The target is a TfoX N-terminal domain-containing protein from Microbacterium.

Target sequence: MVDHAARDRAHEAFDPIAQRYLARDGVDIGRMFGSEGLRVRGKVFAFVGFDGGLILKLPEARVDEISAEGWGTRMAMRGRPMREWAVLDVDELAHWDAAVGEAFAFVDELTE

Starting nanobody, numbered sequentially along the chain: QLQLVESGGGLVQPGGSLRLSCEASGFDVLIIFEGWYRQAPGKQRELVAYIVSNDATDYADSVKGRFTISRDNAKNTVYLQMNSLRPEDTAIYYCAKAVITPDLPLEDYWGKGTPVTVSS

In silico complex, binder last:
Amino acid sequence: MVDHAARDRAHEAFDPIAQRYLARDGVDIGRMFGSEGLRVRGKVFAFVGFDGGLILKLPEARVDEISAEGWGTRMAMRGRPMREWAVLDVDELAHWDAAVGEAFAFVDELTE
Amino acid sequence: QLQLVESGGGLVQPGGSLRLSCEASGFDVLIIFEGWYRQAPGKQRELVAYIVSNDATDYADSVKGRFTISRDNAKNTVYLQMNSLRPEDTAIYYCAKAVITPDLPLEDYWGKGTPVTVSS
Repeated sequence: MVDHAARDRAHEAFDPIAQRYLARDGVDIGRMFGSEGLRVRGKVFAFVGFDGGLILKLPEARVDEISAEGWGTRMAMRGRPMREWAVLDVDELAHWDAAVGEAFAFVDELTE
Repeated sequence: QLQLVESGGGLVQPGGSLRLSCEASGFDVLIIFEGWYRQAPGKQRELVAYIVSNDATDYADSVKGRFTISRDNAKNTVYLQMNSLRPEDTAIYYCAKAVITPDLPLEDYWGKGTPVTVSS
């Protein structure tokens, strides 16, 4: 069952962060079946997942570090670990702002 | 490129059952949402059921207890089991997926639809 309360809490935390990024050159919001993703030049770098996790595109080594440090996990799709995607739980809100900045920088550099 | 093929639609009497299937091909993508929408004549397309990456599911109120979404990852297939069908369930049913790729923008993918008619 989808945890709508967790998703609502995640949006409360994420939406102010996203607003600060929308003023940056090339940044907009992309829509995905009732969710919204922060994009830079059309490529998503951060969004709230349907389970209330913050999903971020980060370098593979950084995803490894976050997982080892215990404040995020490597995203898996149908049991297949993703190389450059991490999930941060809403319980890790202290990390969210900085991690979104890292994701922005990573994807911004990839899209130049 | 991701391609979605629906099957299992048809004509059924009220109270009957159908099982819809959505088989996907093409996999160098992050699939974060897999769902079924339906559109009756003259109405807007509406979300019926979905399943997300952690296997959590949700349903429209009108189908709760009658419809079940499930997924077979080995076959890349999503199912919609429709029981206790009513005339109000008559619609074209569409498989839908939201995907993210490493190098491309977010994309919503739709099947061509499979018609379901519930009529005596």

Every structure and binding outcome here is a prediction from a modelled interface, with nothing measured.

## Mutant 1: A98→Y

A98, in the binder's CDR3, rests against target M32 and F33. With tyrosine there, predicted affinity falls, and the starting design remains the running best. The mutant has no reliable pose, so we can only suspect that the ring is too large for the space.

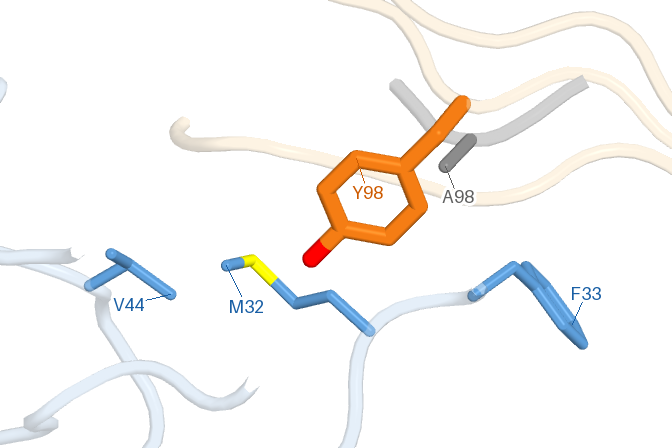
A98→Y beside target M32, F33 and V44, with the old side chain gray, the new one orange and target residues blue. These views use one predicted model apiece and draw its polar contacts as dashes; the text goes by what most predictions agree on, which may be fewer bonds.

## Mutant 2: S53→L

S53 in CDR2 only grazes target M75, A76 and M77. Leucine is predicted to be tolerated, without benefit, and is not kept. It packs against target M77, while binder N54 loses its hydrogen bond to target D51. The two changes may cancel, or neither may matter much.

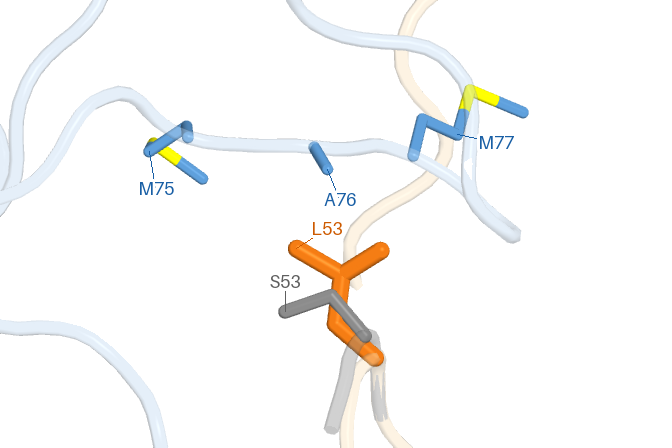
S53→L with target M75, A76 and M77.

## Mutant 3: N54→D

N54 in CDR2 lies against target D51 and hydrogen-bonds to it. The aspartate mutant ranks lower, so asparagine stays. No pose is trustworthy enough to inspect, but repulsion between neighbouring carboxylates is a plausible cause.

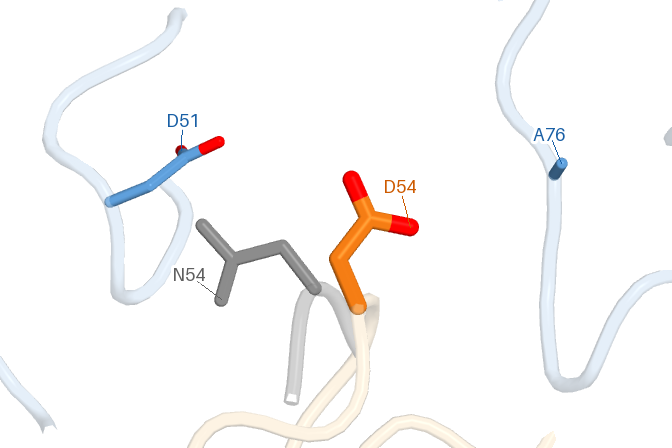
N54→D with target D51 and A76.

## Mutant 4: T57→A

T57 in CDR2 shares a main-chain hydrogen bond with target V2. The modelled interface improves with alanine, and this becomes the running best. A57 only brushes target M1 and V2, but elsewhere binder D28 gains a salt bridge to target R80, and binder I100 reaches target V44. The benefit may therefore come indirectly, from a shift in how the nanobody sits.

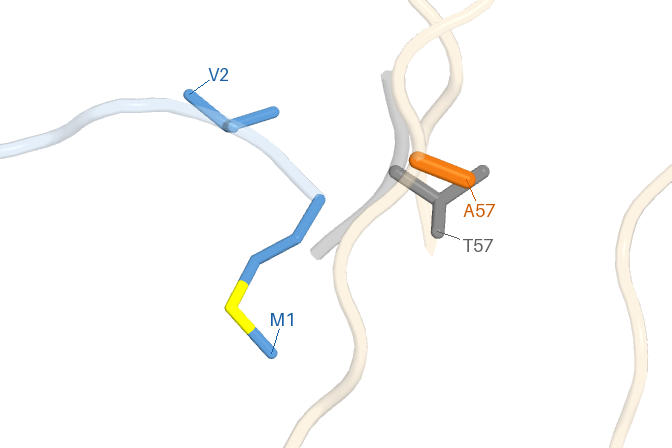
T57→A with target M1 and V2.

## Mutant 5: A96→Q

A96, at the base of CDR3, sits against target F33. Glutamine is predicted to be severely damaging and is dropped. There is no dependable pose, but binder Y37 and W110 also gather around that target ring, probably leaving little room for a long polar side chain.

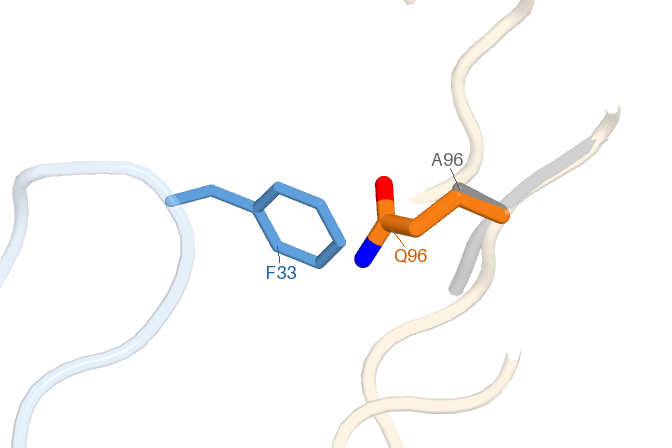
A96→Q laid onto the earlier design's pose, with target F33.

## Mutant 6: P105→R

P105 in CDR3 makes only glancing contact with target G42. Predicted affinity rises sharply with arginine, and the swap is carried forward. The contacts do not explain this, since the only new feature is a like charge near target K43. Removing proline may free the loop's backbone to settle more comfortably.

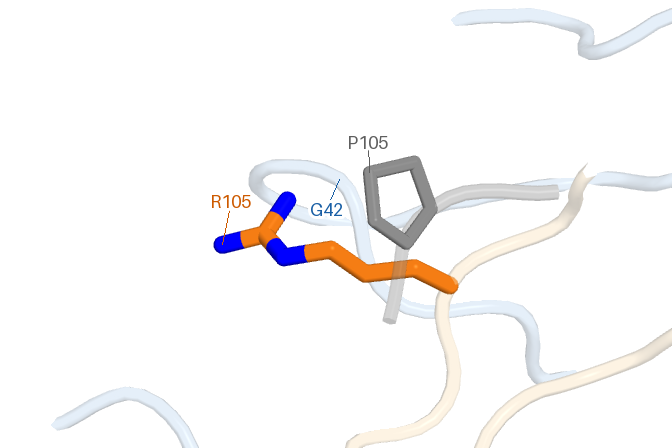
P105→R with target G42.

## Mutant 7: I31→V

I31 in CDR1 leans on target M77. Valine leaves the ranking essentially unchanged, and isoleucine stays. The shorter side chain still reaches that methionine, suggesting that the extra carbon contributes little.

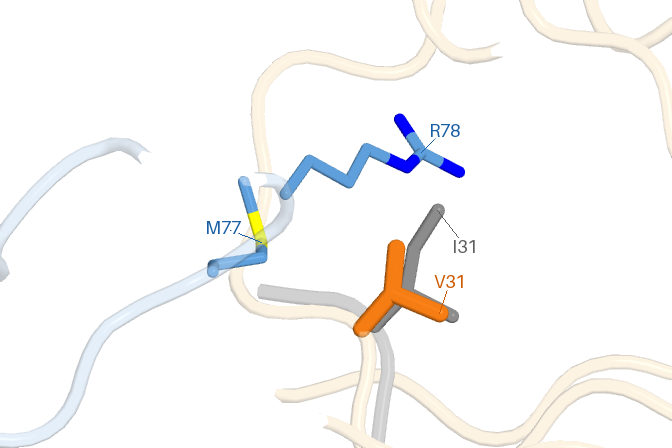
I31→V with target M77 and R78.

## Mutant 8: R105→H

The binder's new R105 lies near the positive charge of target K43. Histidine is predicted to bind about as well, so the running best keeps arginine. H105 hydrogen-bonds to the backbone of target G42. That two such different side chains serve equally supports the idea that the earlier gain comes from losing proline.

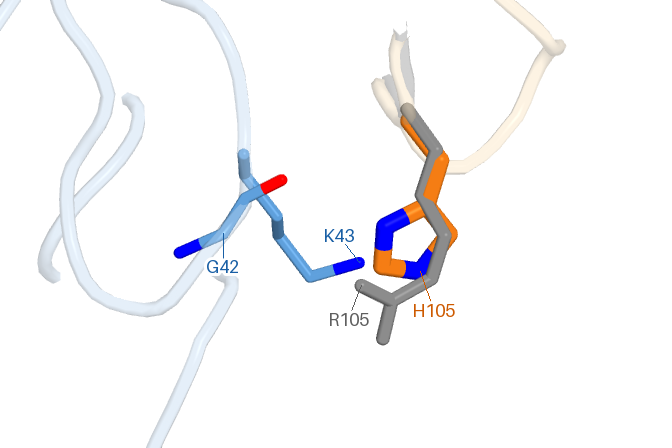
R105→H with target G42 and K43.

## Mutant 9: I100→Y

I100 in CDR3 nestles against a hydrophobic patch of target V44, F47 and W85. With tyrosine the modelled interface deteriorates, and the swap is discarded. Y100 retains target V44 and F47 but loses W85, and binder L106 comes away from target G30. A long, flat ring probably matches this patch less well than isoleucine does.

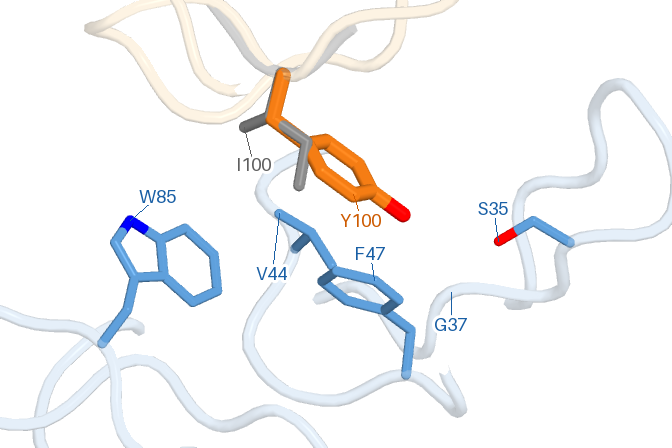
I100→Y with target S35, G37, V44, F47 and W85.

## Mutant 10: V52→T

V52 in CDR2 contacts target F50. The threonine mutant ranks higher and takes over as the running best. T52 keeps that contact and adds packing and a hydrogen bond with target D51, while binder N54 regains its own packing and bond there. Threonine has nearly valine's shape plus a hydroxyl, which seems to suit a spot between an aromatic ring and a carboxylate.

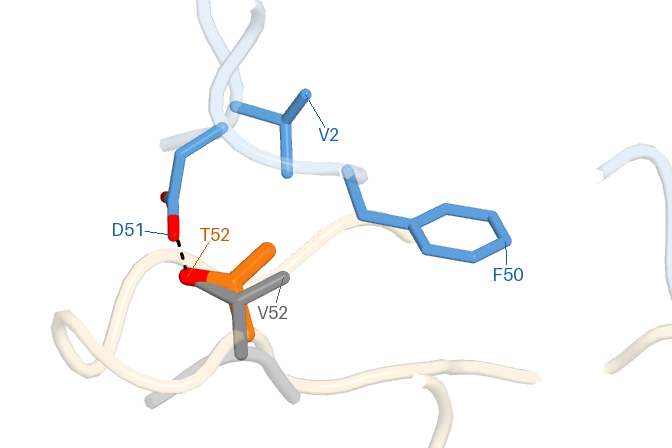
V52→T with target V2, F50 and D51.

## Mutant 11: D103→R

D103 in CDR3 makes a backbone hydrogen bond to target K43. Reversing its charge is predicted to be advantageous, and arginine is carried forward. R103 itself only skims target K43 and E112, but binder R105 now lies against target G42 and hydrogen-bonds to the backbones of target R41 and G42. The gain may come from reseating the loop, as no new salt bridge appears.

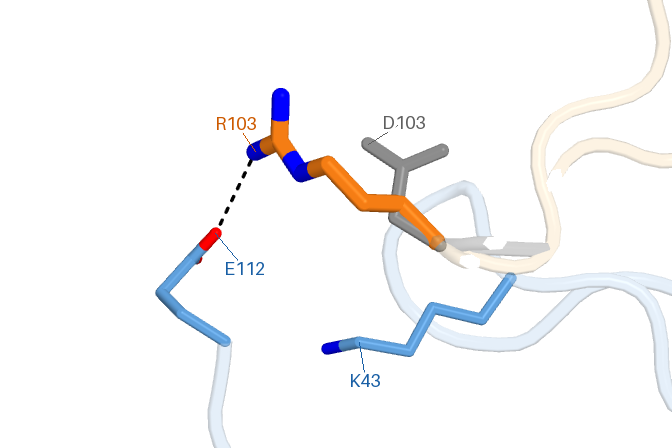
D103→R with target K43 and E112.

## Mutant 12: N54→H

In the running best, binder N54 still hydrogen-bonds to target D51. Predicted affinity holds level with histidine, which is not adopted. H54 makes the same bond, and binder A98 picks up contact with target M32. Histidine appears to be a simple stand-in here.

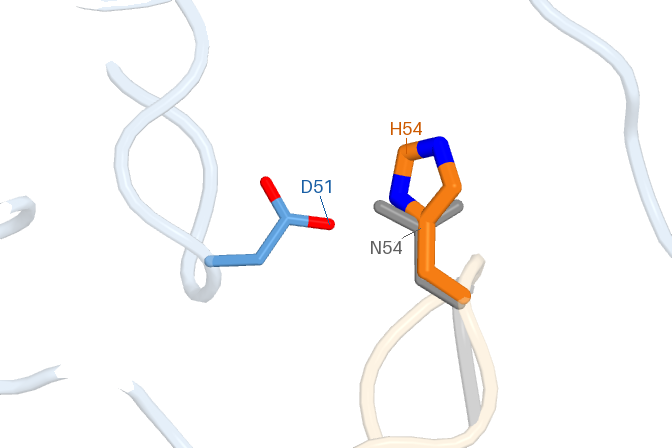
N54→H with target D51.

## Mutant 13: L104→A

L104 in CDR3 is tucked among target K43, K57, W85 and V107, and its main chain hydrogen-bonds to that of target V44. The alanine mutant is predicted to bind far worse, so leucine stays.

A104 keeps the backbone bond and both lysine contacts but no longer reaches target W85 or V107. Farther away, binder Y50 loses its hydrogen bond to target R7 and binder T52 its packing against target D51, though binder L30 gains target F47. The likeliest cost is the hydrophobic space left empty, for which backbone pairing seems unable to compensate.

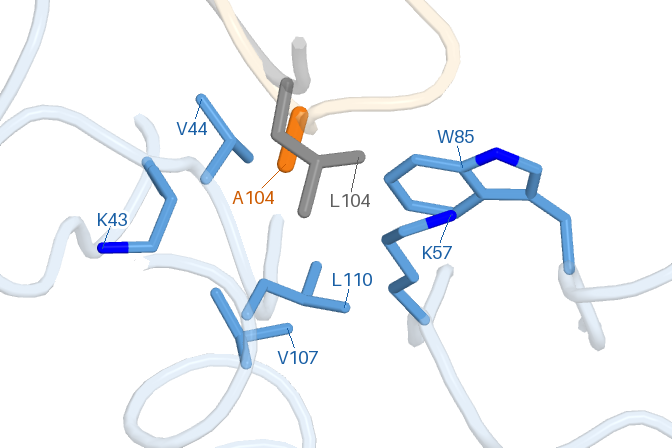
L104→A with target K43, V44, K57, W85, V107 and L110.

## Mutant 14: N54→F

Binder N54, hydrogen-bonded to target D51, now becomes phenylalanine. The mutant ranks about level with the running best, and asparagine is retained. F54 rests against target D51 without the bond, and binder A98 again gains target M32. Taken with the aspartate and histidine mutants, this suggests that avoiding negative charge here matters more than keeping the bond.

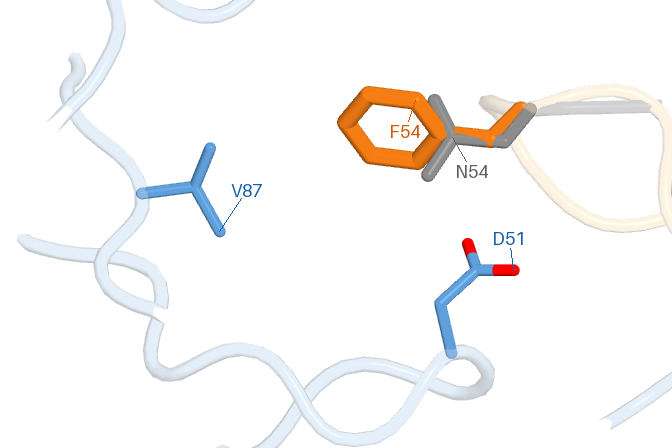
N54→F with target D51 and V87.

## Mutant 15: D28→T

D28 in CDR1 has no persistent target contact at this stage, despite its earlier salt bridge. Threonine is predicted to be neutral and is left out. It only just reaches target M77 and R80, as fits a peripheral position that contributes little.

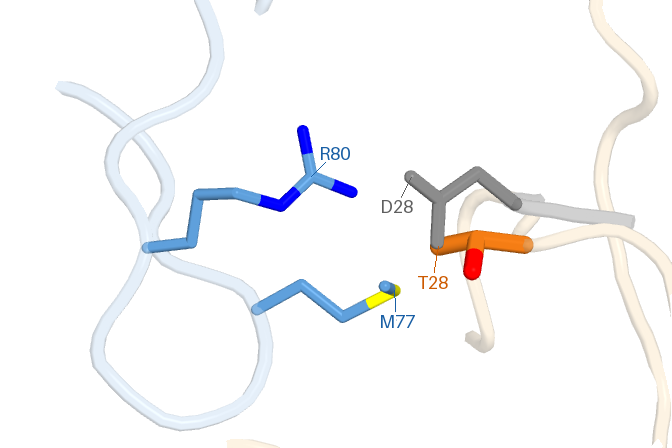
D28→T with target M77 and R80.

## Mutant 16: I100→V

Binder I100 now touches target V44 and W85. Shortening it to valine lowers predicted affinity, so isoleucine remains. V100 keeps both partners. Binder S53 and the N54 backbone gain hydrogen bonds to target D51, and binder L106 meets target R31, while binder Y50 loses its bond to target R7. These mixed changes give no clear explanation, though with tyrosine also disfavored, the patch may need isoleucine's particular size and shape.

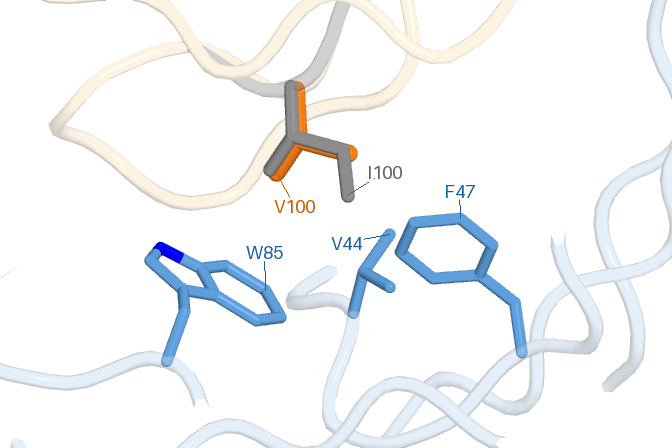
I100→V with target V44, F47 and W85.

## Mutant 17: F33→M

The binder's own F33, in CDR1, lies against target F33 and F50. The modelled interface deteriorates with methionine, and the running best stands. M33 touches both rings, while binder D58 and L106 add packing against target H4 and V44, respectively. A flexible chain probably replaces ring-to-ring packing imperfectly, even when it reaches the same partners.

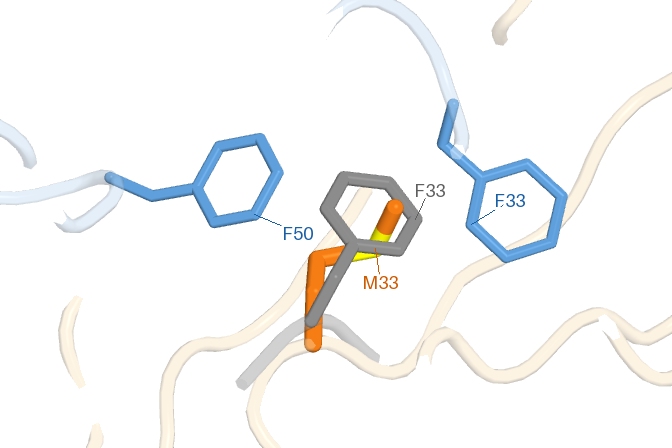
Binder F33→M with target F33 and F50.

## The resulting design

The best design overall carries V52→T/T57→A/D103→R/P105→R. It is predicted to bind far better than the start, with a confidently modelled interface.

Final sequence: QLQLVESGGGLVQPGGSLRLSCEASGFDVLIIFEGWYRQAPGKQRELVAYITSNDAADYADSVKGRFTISRDNAKNTVYLQMNSLRPEDTAIYYCAKAVITPRLRLEDYWGKGTPVTVSS

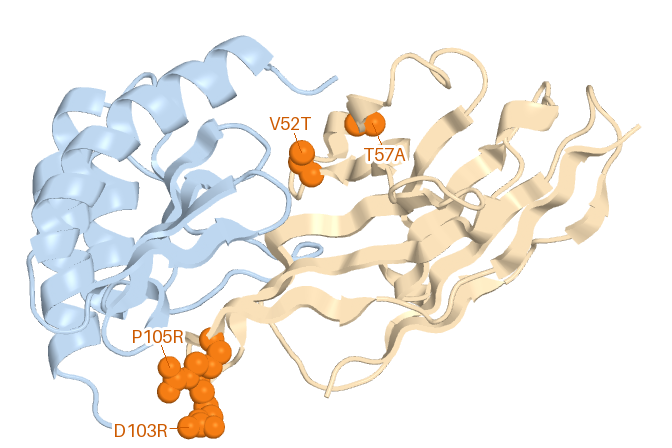
The whole final complex, with the target pale blue, the binder pale orange and side chains that differ from the start as orange spheres.

## What this target wants from a binder

The predictions favor closely fitted hydrophobic side chains in CDR3: leucine at 104 reaching target W85 and V107, and isoleucine at 100 against target V44 and W85. Around target F33, they favor an aromatic ring at binder position 33 and small residues at 96 and 98. Binder Y37 and W110 also meet that target ring, binder L30 covers target M75, M77, M82 and W85, and binder E34 pairs with target R78, but no swap tests those contacts.

Among the more polar surroundings, the predictions prefer threonine at binder 52, beside target F50 and D51, and arginine over aspartate at 103. Position 105 takes arginine or histidine, and alanine is favored at 57, whose backbone pairs with target V2 in the final model. Binder positions 28, 31, 53 and 54 allow some variation.

The choices they disfavor in the binder are bulk at 96 or 98, negative charge at 54, proline at 105, methionine at 33, tyrosine or valine at 100, and cutting L104 back to alanine.